The target is intraflagellar transport protein 56 from Ecdysozoa, possibly a single domain of it, and the binder is a 63-residue miniprotein. The site is a largely helical surface of aromatic, aliphatic and polar side chains. Every complex here is a model, and every outcome is predicted from it rather than measured.

Target sequence: MTTGRQCMASTFFLMKQFEDVLLYLSSVKTYFPNDDAFNFNYAQAKAATGAYAEAEETFLLIQSEKVRSDYVYLSWLARCYIMNRKARLAWELYLKMETSAESFSLLQVIANDCYKMGQFYYSAKAFDVLERLDPNPEYWEGKRGACIGLFQMIIANLEPK

Starting binder, the first parent: MKKKSKKAKVIAKVPNEGSDSETPYYFDITDKKEYKEFIDLLKEHKDSKLPPIYIILEFLDDN

A model of the two together, with the target as the first chain:
């Protein structure tokens, strides 16, 4: 449960320059109340440094529908949801999208990131749709792996700590 | 005018004056000089009347 997530978060925390970007944006935050562009930049810096809960909150402050429908926004928010163990919310972002190359790309993010995070139910759901849209053995292999992972979690009775 | 494609990249989409278009600028923020250029760009733009800069932070993934 924690191993892959900690490793990824630790990698982001080791990127000092992204931390310096975050510090700069924090220092000017009060000059940009309710500014969608500032919040978009700020949330990315938070996510890049491993602060996924704060990044999620900041992305959700954005009101502009143009920004909220942009794939860069959707992919970042979905990744934040997945890292915050909210795979269902990432899946709901996908469901609201019209079928397109962008929605296919978001499915790939959900399938792979949920797999890495051990959120196997939503990983399997995403691989299943990917396989139906593009019959590729890689997607079938991913679905099978996610289903095995899900089964193992159900029978393992893991200690939560 | 050379694009940098590796390391901790930042793309700054700087709006062009008098236009709806944007010019992308690429920074390798692990390079001290390029990091300062990026921050200076943000500081200069803060005082301008132009639309805001949107940035894209590229992750250096384990791929």
């Amino acid at each position: 449960m924690t191993t892959g997530r900690q490793c990824m978060a630790s990698t982001f925390f080791l990127m000092k320059q992204f931390e310096d970007v975050l510090l700069y944006l924090s220092s000017v935050k009060t000059y940009f109340p309710n500014d969608d562009a500032f919040n978009f930049n700020y949330a990315q810096a938070k996510a890049a440094t491993g602060a996924y809960a704060e990044a999620e909150e900041t992305f959700l402050l954005i009101q502009s529908e143009k920004v909220r429908s942009d794939y860069v926004y959707l992919s970042w928010l979905a990744r934040c949801y997945i890292m915050n163990r909210k795979a269902r919310l990432a899946w709901e972002l996908y469901l609201k999208m019209e079928t397109s190359a962008e929605s296919f790309s978001l499915l790939q993010v959900i399938a792979n990131d949920c797999y890495k995070m051990g959120q196997f139910y939503y990983s399997a759901k995403a691989f299943d749709v990917l396989e139906r849209l593009d019959p590729n053995p890689e997607y079938w292999e991913g679905k099978r792996g996610a289903c095995i992972g899900l089964f193992q979690m159900i029978i393992a009775n893991l200690e939560p700590k | 005018m050379k694009k940098k494609s590796k390391k901790a990249k930042v793309i700054a989409k700087v709006p062009n004056e008098g236009s709806d278009s944007e010019t992308p600028y690429y920074f390798d923020i692990t390079d001290k000089k390029e990091y300062k250029e990026f921050i200076d760009l943000l500081k200069e733009h803060k005082d301008s009347k132009l639309p805001p800069i949107y940035i894209i932070l590229e992750f250096l993934d384990d791929n």

## Positions 54, 56 and 60

Would histidine in place of Tyr54, tyrosine in place of Ile56 and asparagine in place of Leu60 be expected to raise or lower binding? Lower it, most likely. Tyr54, on the binder's third strand, lies against target Ala37 and Phe40. The mutant has no reliable pose, and no single substitution can be blamed.

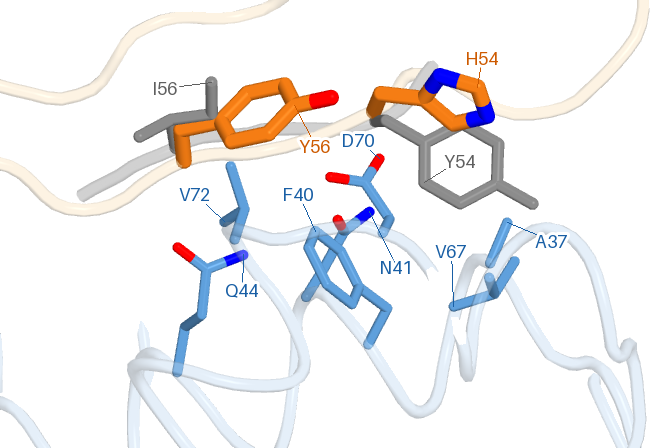
His54 and Tyr56 overlaid on the parent's pose near target Ala37, Phe40 and Gln44, with old side chains gray, new ones orange and target residues blue. Dashes in these pictures mark polar contacts in a single prediction; the text follows the consensus of the predictions, so the two can differ.

## Position 38

Which way does predicted binding move with glutamine in place of Phe38? Downward. This ring on the binder's helix covers target Val21, which a polar amide probably suits poorly, and the docking becomes uncertain.

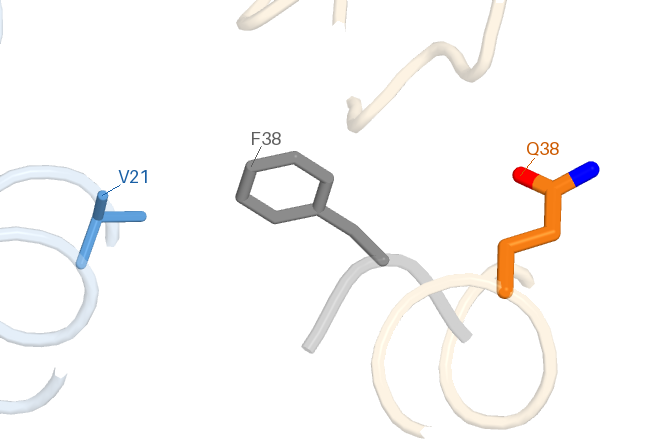
Gln38 overlaid on the parent's pose beside target Val21.

## Position 61

Would skipping glutamate in place of Asp61 mean missing a better binder? Yes, predicted binding is far better, and this becomes the parent. Neither loop residue holds a steady contact, so the cause is unclear. The pose shifts, bringing binder Thr30 onto target Gln17 and binder Lys46 onto target Phe32.

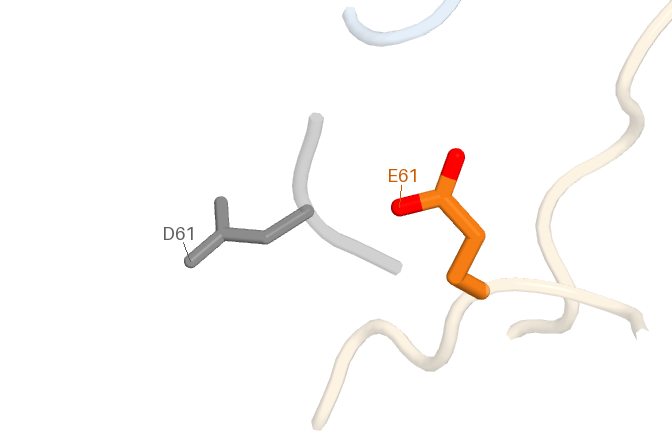
Glu61 in the new pose, with the old binder overlaid and no target residue nearby.

## Positions 46, 50 and 51

Should phenylalanine in place of Lys46, arginine in place of Leu50 and methionine in place of Pro51 raise or lower binding? Lower it sharply, the model predicts, with no dependable pose. Of these loop residues, only Lys46 steadily touches the target in the parent, at Val28 and Phe32.

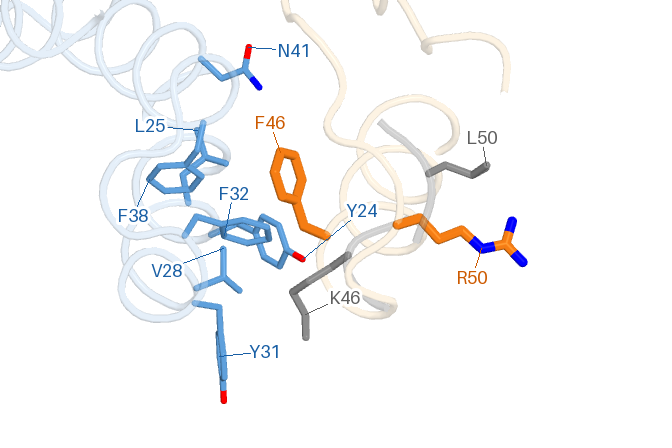
Phe46 and Arg50, with target Tyr24, Val28 and Phe32.

## Position 46

Where does predicted binding go with only phenylalanine in place of Lys46? Far down, again without a settled pose. This substitution alone could account for the previous result. A rigid ring may fit against target Val28 and Phe32 less readily than flexible lysine.

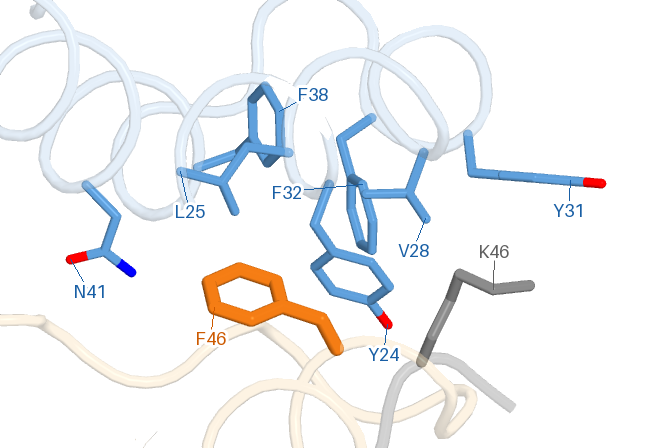
Phe46 near target Val28, Tyr31 and Phe32.

## Positions 9, 35 and 56

Is a better binder missed by omitting isoleucine in place of Lys9, tryptophan in place of Tyr35 and methionine in place of Ile56? No, predicted binding falls steeply. In the parent, Tyr35 hydrogen-bonds to the backbone of target Asp20, and Ile56 touches target Val72. The mutant cannot be placed reliably, leaving the cause unresolved.

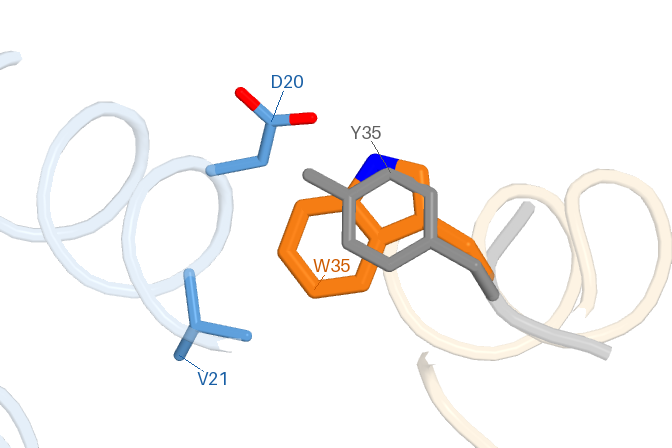
Trp35 overlaid on the parent's pose near target Asp20 and Val21.

## Positions 38, 42 and 46

Would glutamate in place of Phe38, isoleucine in place of Leu42 and histidine in place of Lys46 be expected to help or hurt binding? Hurt it greatly, with no convincing pose. The original residues cover target Val21, Tyr24, Val28 and Phe32. Charge beside Val21 is plausibly costly, though it is not tested alone.

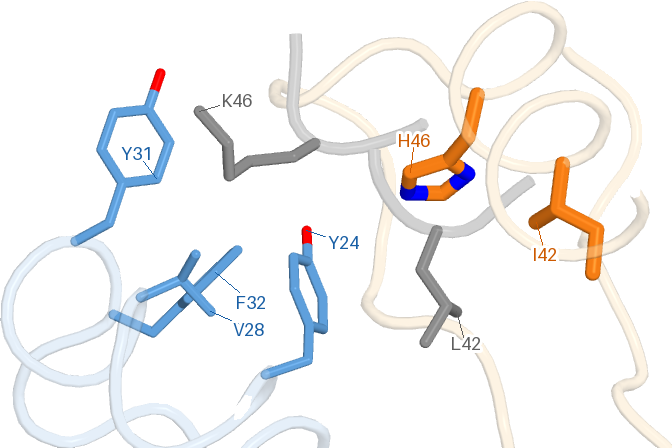
His46 and Ile42 overlaid on the parent's pose near target Tyr24, Val28 and Phe32.

## Positions 35, 51 and 54

Which way does predicted binding move with lysine in place of Tyr35, methionine in place of Pro51 and phenylalanine in place of Tyr54? Upward, and all three carry forward, sharing the credit.

The pose shifts. Lys35 forms a salt bridge with target Asp20 and a hydrogen bond with Gln17. Met51 reaches target Leu25, Phe32, Phe38 and Asn41, where proline had no steady contact. Position 54 leaves target Ala37, Phe40 and Val67 for Val21 and Leu25, hydrophobic neighbors that may suit a ring without a hydroxyl. Its backbone now bonds to target Asn41 and Gln44.

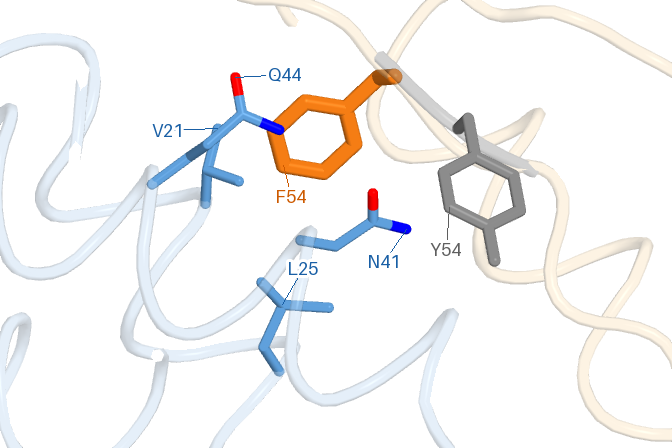
Phe54 among target Val21, Leu25, Asn41 and Gln44, with the old binder overlaid on the new pose.

## Positions 32, 35 and 55

Would passing over glutamate in place of Lys32, tyrosine in place of Lys35 and threonine in place of Ile55 forfeit a better binder? No, predicted binding is far weaker. Position 32 stays free and position 55 still touches target Val72, but the salt bridge to target Asp20 disappears and binder Phe38 leaves target Val21. Lost charge pairing may contribute.

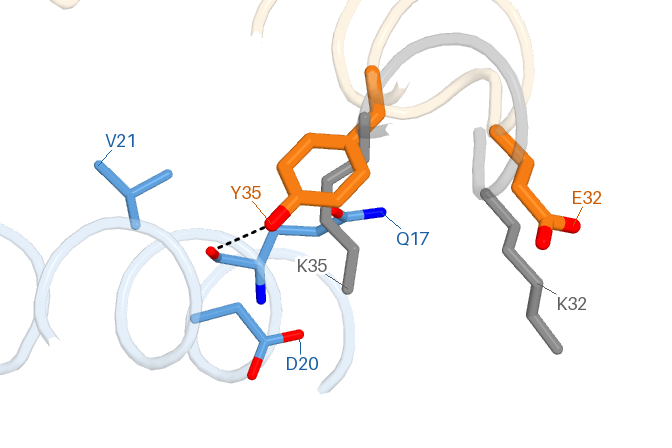
Tyr35 and Glu32, with target Gln17, Asp20 and Val21.

## Position 46

On the current parent, should phenylalanine in place of Lys46 raise or lower binding? Lower it, most likely. Lysine touches target Val28, while the ring also reaches Tyr24, Phe32 and Phe38. The extra contact does not explain the decline, though phenylalanine now fares poorly in both parents.

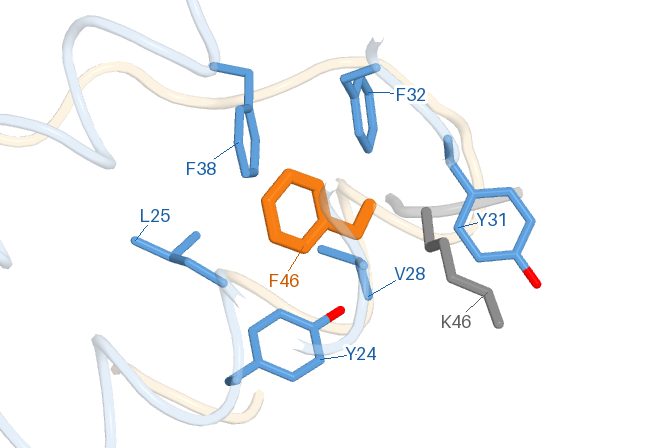
Phe46 among target Tyr24, Val28, Phe32 and Phe38.

## Position 56

Where does predicted binding go with methionine in place of Ile56? Down. Both touch target Phe18, Gln44 and Trp76, but the mutant, while reaching Ala48, loses the backbone hydrogen bond to Gln44. Branched isoleucine may hold the strand in shape better.

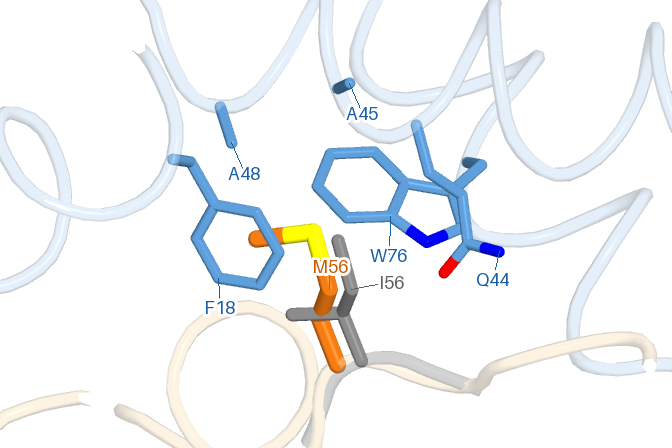
Met56 near target Phe18, Gln44, Ala48 and Trp76.

## Position 56

Does leaving out phenylalanine in place of Ile56 mean missing a better binder? No, predicted binding declines. The ring keeps isoleucine's contacts and adds target Ala45, but binder Ile39 loses target Val21 and Tyr24, and binder Phe54 also leaves Val21. The added bulk may pry these neighbors away.

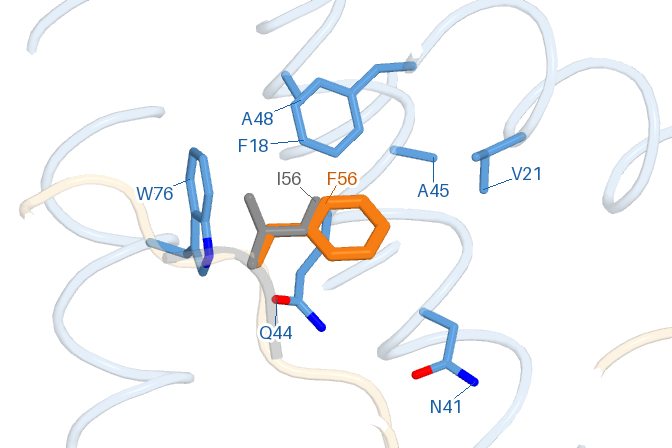
Phe56 near target Phe18, Gln44, Ala45 and Trp76.

## Position 54

Would tryptophan in place of Phe54 be expected to strengthen or weaken binding? Weaken it greatly. The side chain abandons target Val21 and Leu25 for Asp36, Ala37, Phe40 and Val67, and the strand slips toward its earlier alignment. The double ring is probably too large for phenylalanine's niche.

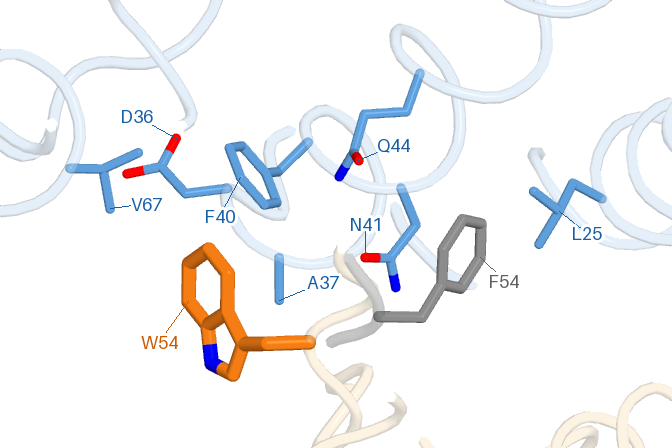
Trp54 near target Asp36, Ala37, Phe40 and Val67.

## Position 50

Which way does predicted binding move with arginine in place of Leu50? Upward, giving a new parent. Neither residue steadily touches the target, so contacts offer no explanation, although an exposed loop generally suits a charged side chain.

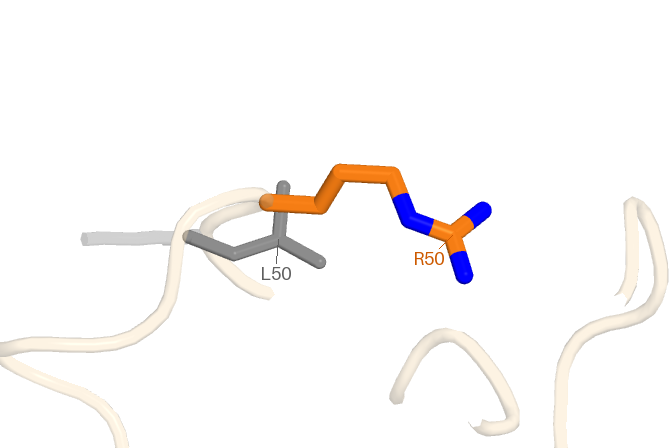
Arg50, with no target residue close enough to show.

## Position 56

Would omitting valine in place of Ile56 cost a better binder? No, predicted binding is about the same, and isoleucine stays. Valine, also branched, keeps target Phe18, Trp76 and the backbone bond to Gln44. Binder Phe59 and Leu60 lose their respective links to target Arg79 and Val72 at no evident cost.

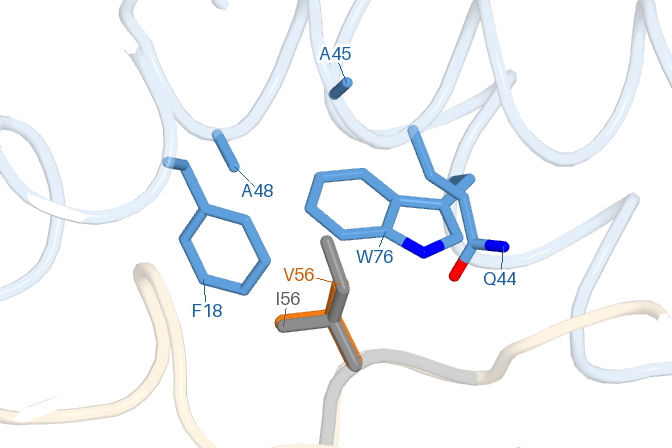
Val56 near target Phe18, Gln44 and Trp76.

## Position 24

Should glutamate in place of Pro24 raise or lower binding? Neither; it likely stays about level, and proline remains. This second-strand position has no steady contact in either design, and binder Lys46 merely trades target Tyr31 for Phe32.

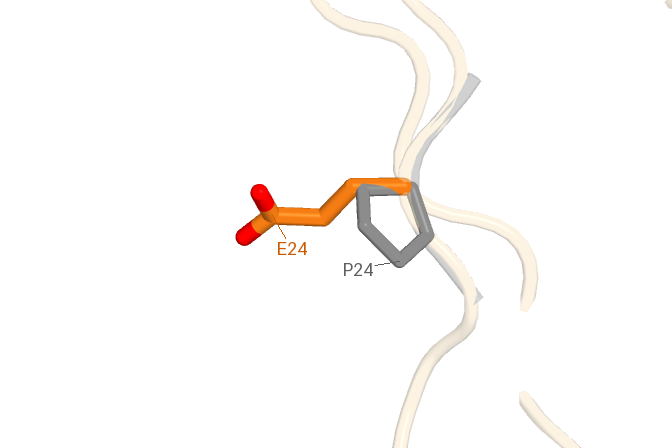
Glu24, with no target residue nearby.

## Position 5

Where does predicted binding go with asparagine in place of Ser5? Essentially nowhere, so the parent stands. Both are small polar loop residues without a steady target contact.

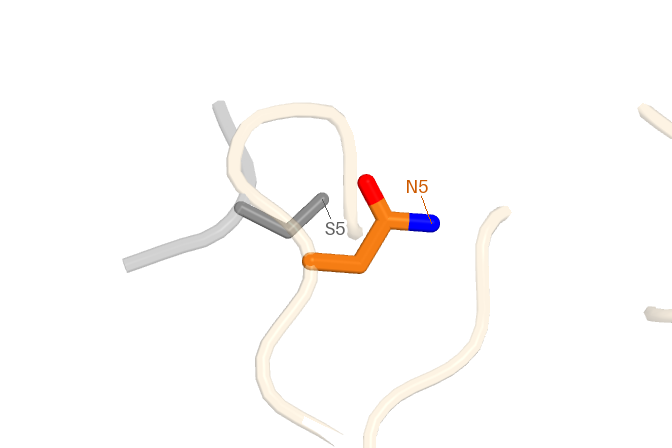
Asn5, with no target residue in range.

## Position 35

Would skipping histidine in place of Lys35 mean missing a better binder? No, predicted binding drops. Histidine touches target Gln17 and Asp20 but forms no salt bridge, and binder Ile39 loses target Tyr24. Being shorter and mostly uncharged, it is probably a poorer partner for aspartate.

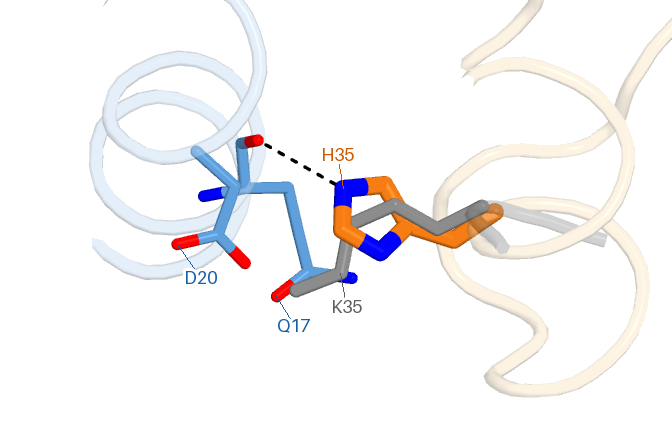
His35 beside target Gln17 and Asp20.

## What the target wants

The best design carries Lys35, Arg50, Met51, Phe54 and Glu61. Its modelled interface is confident, and its predicted binding is far better than the start's.

Final binder: MKKKSKKAKVIAKVPNEGSDSETPYYFDITDKKEKKEFIDLLKEHKDSKRMPIFIILEFLEDN

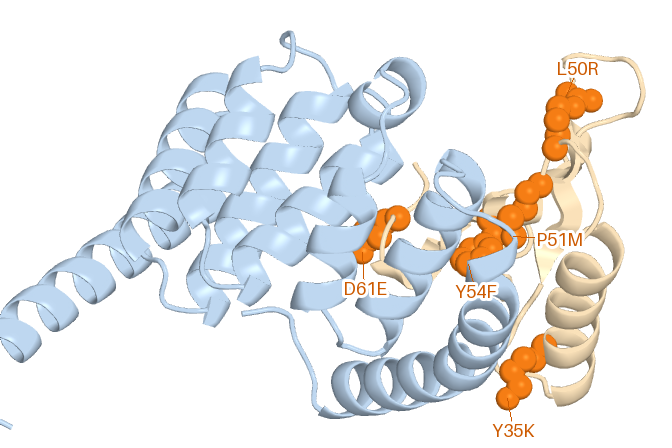
The final complex, with the target pale blue, the binder pale orange and side chains that differ from the start as orange spheres.

The predictions favor a binder helix that sets lysine at 35 against target Asp20, and hydrophobic Phe38, Ile39 and Leu42 over target Val21 and Tyr24. Flexible Lys46 and Met51 cover the patch around target Val28 and Phe32. On the strand, they favor phenylalanine at 54 and isoleucine or valine at 56, with backbone bonds to target Asn41 and Gln44. Binder Ile29 and Phe59, never varied, rest on target Phe18 and Trp76 respectively. Arg50 and Glu61 help for reasons the contacts leave open.

The models disfavor histidine at 35, glutamine at 38, phenylalanine at 46, tryptophan at 54, and methionine or phenylalanine at 56. A side chain that touches more of this target is often predicted to bind it less well.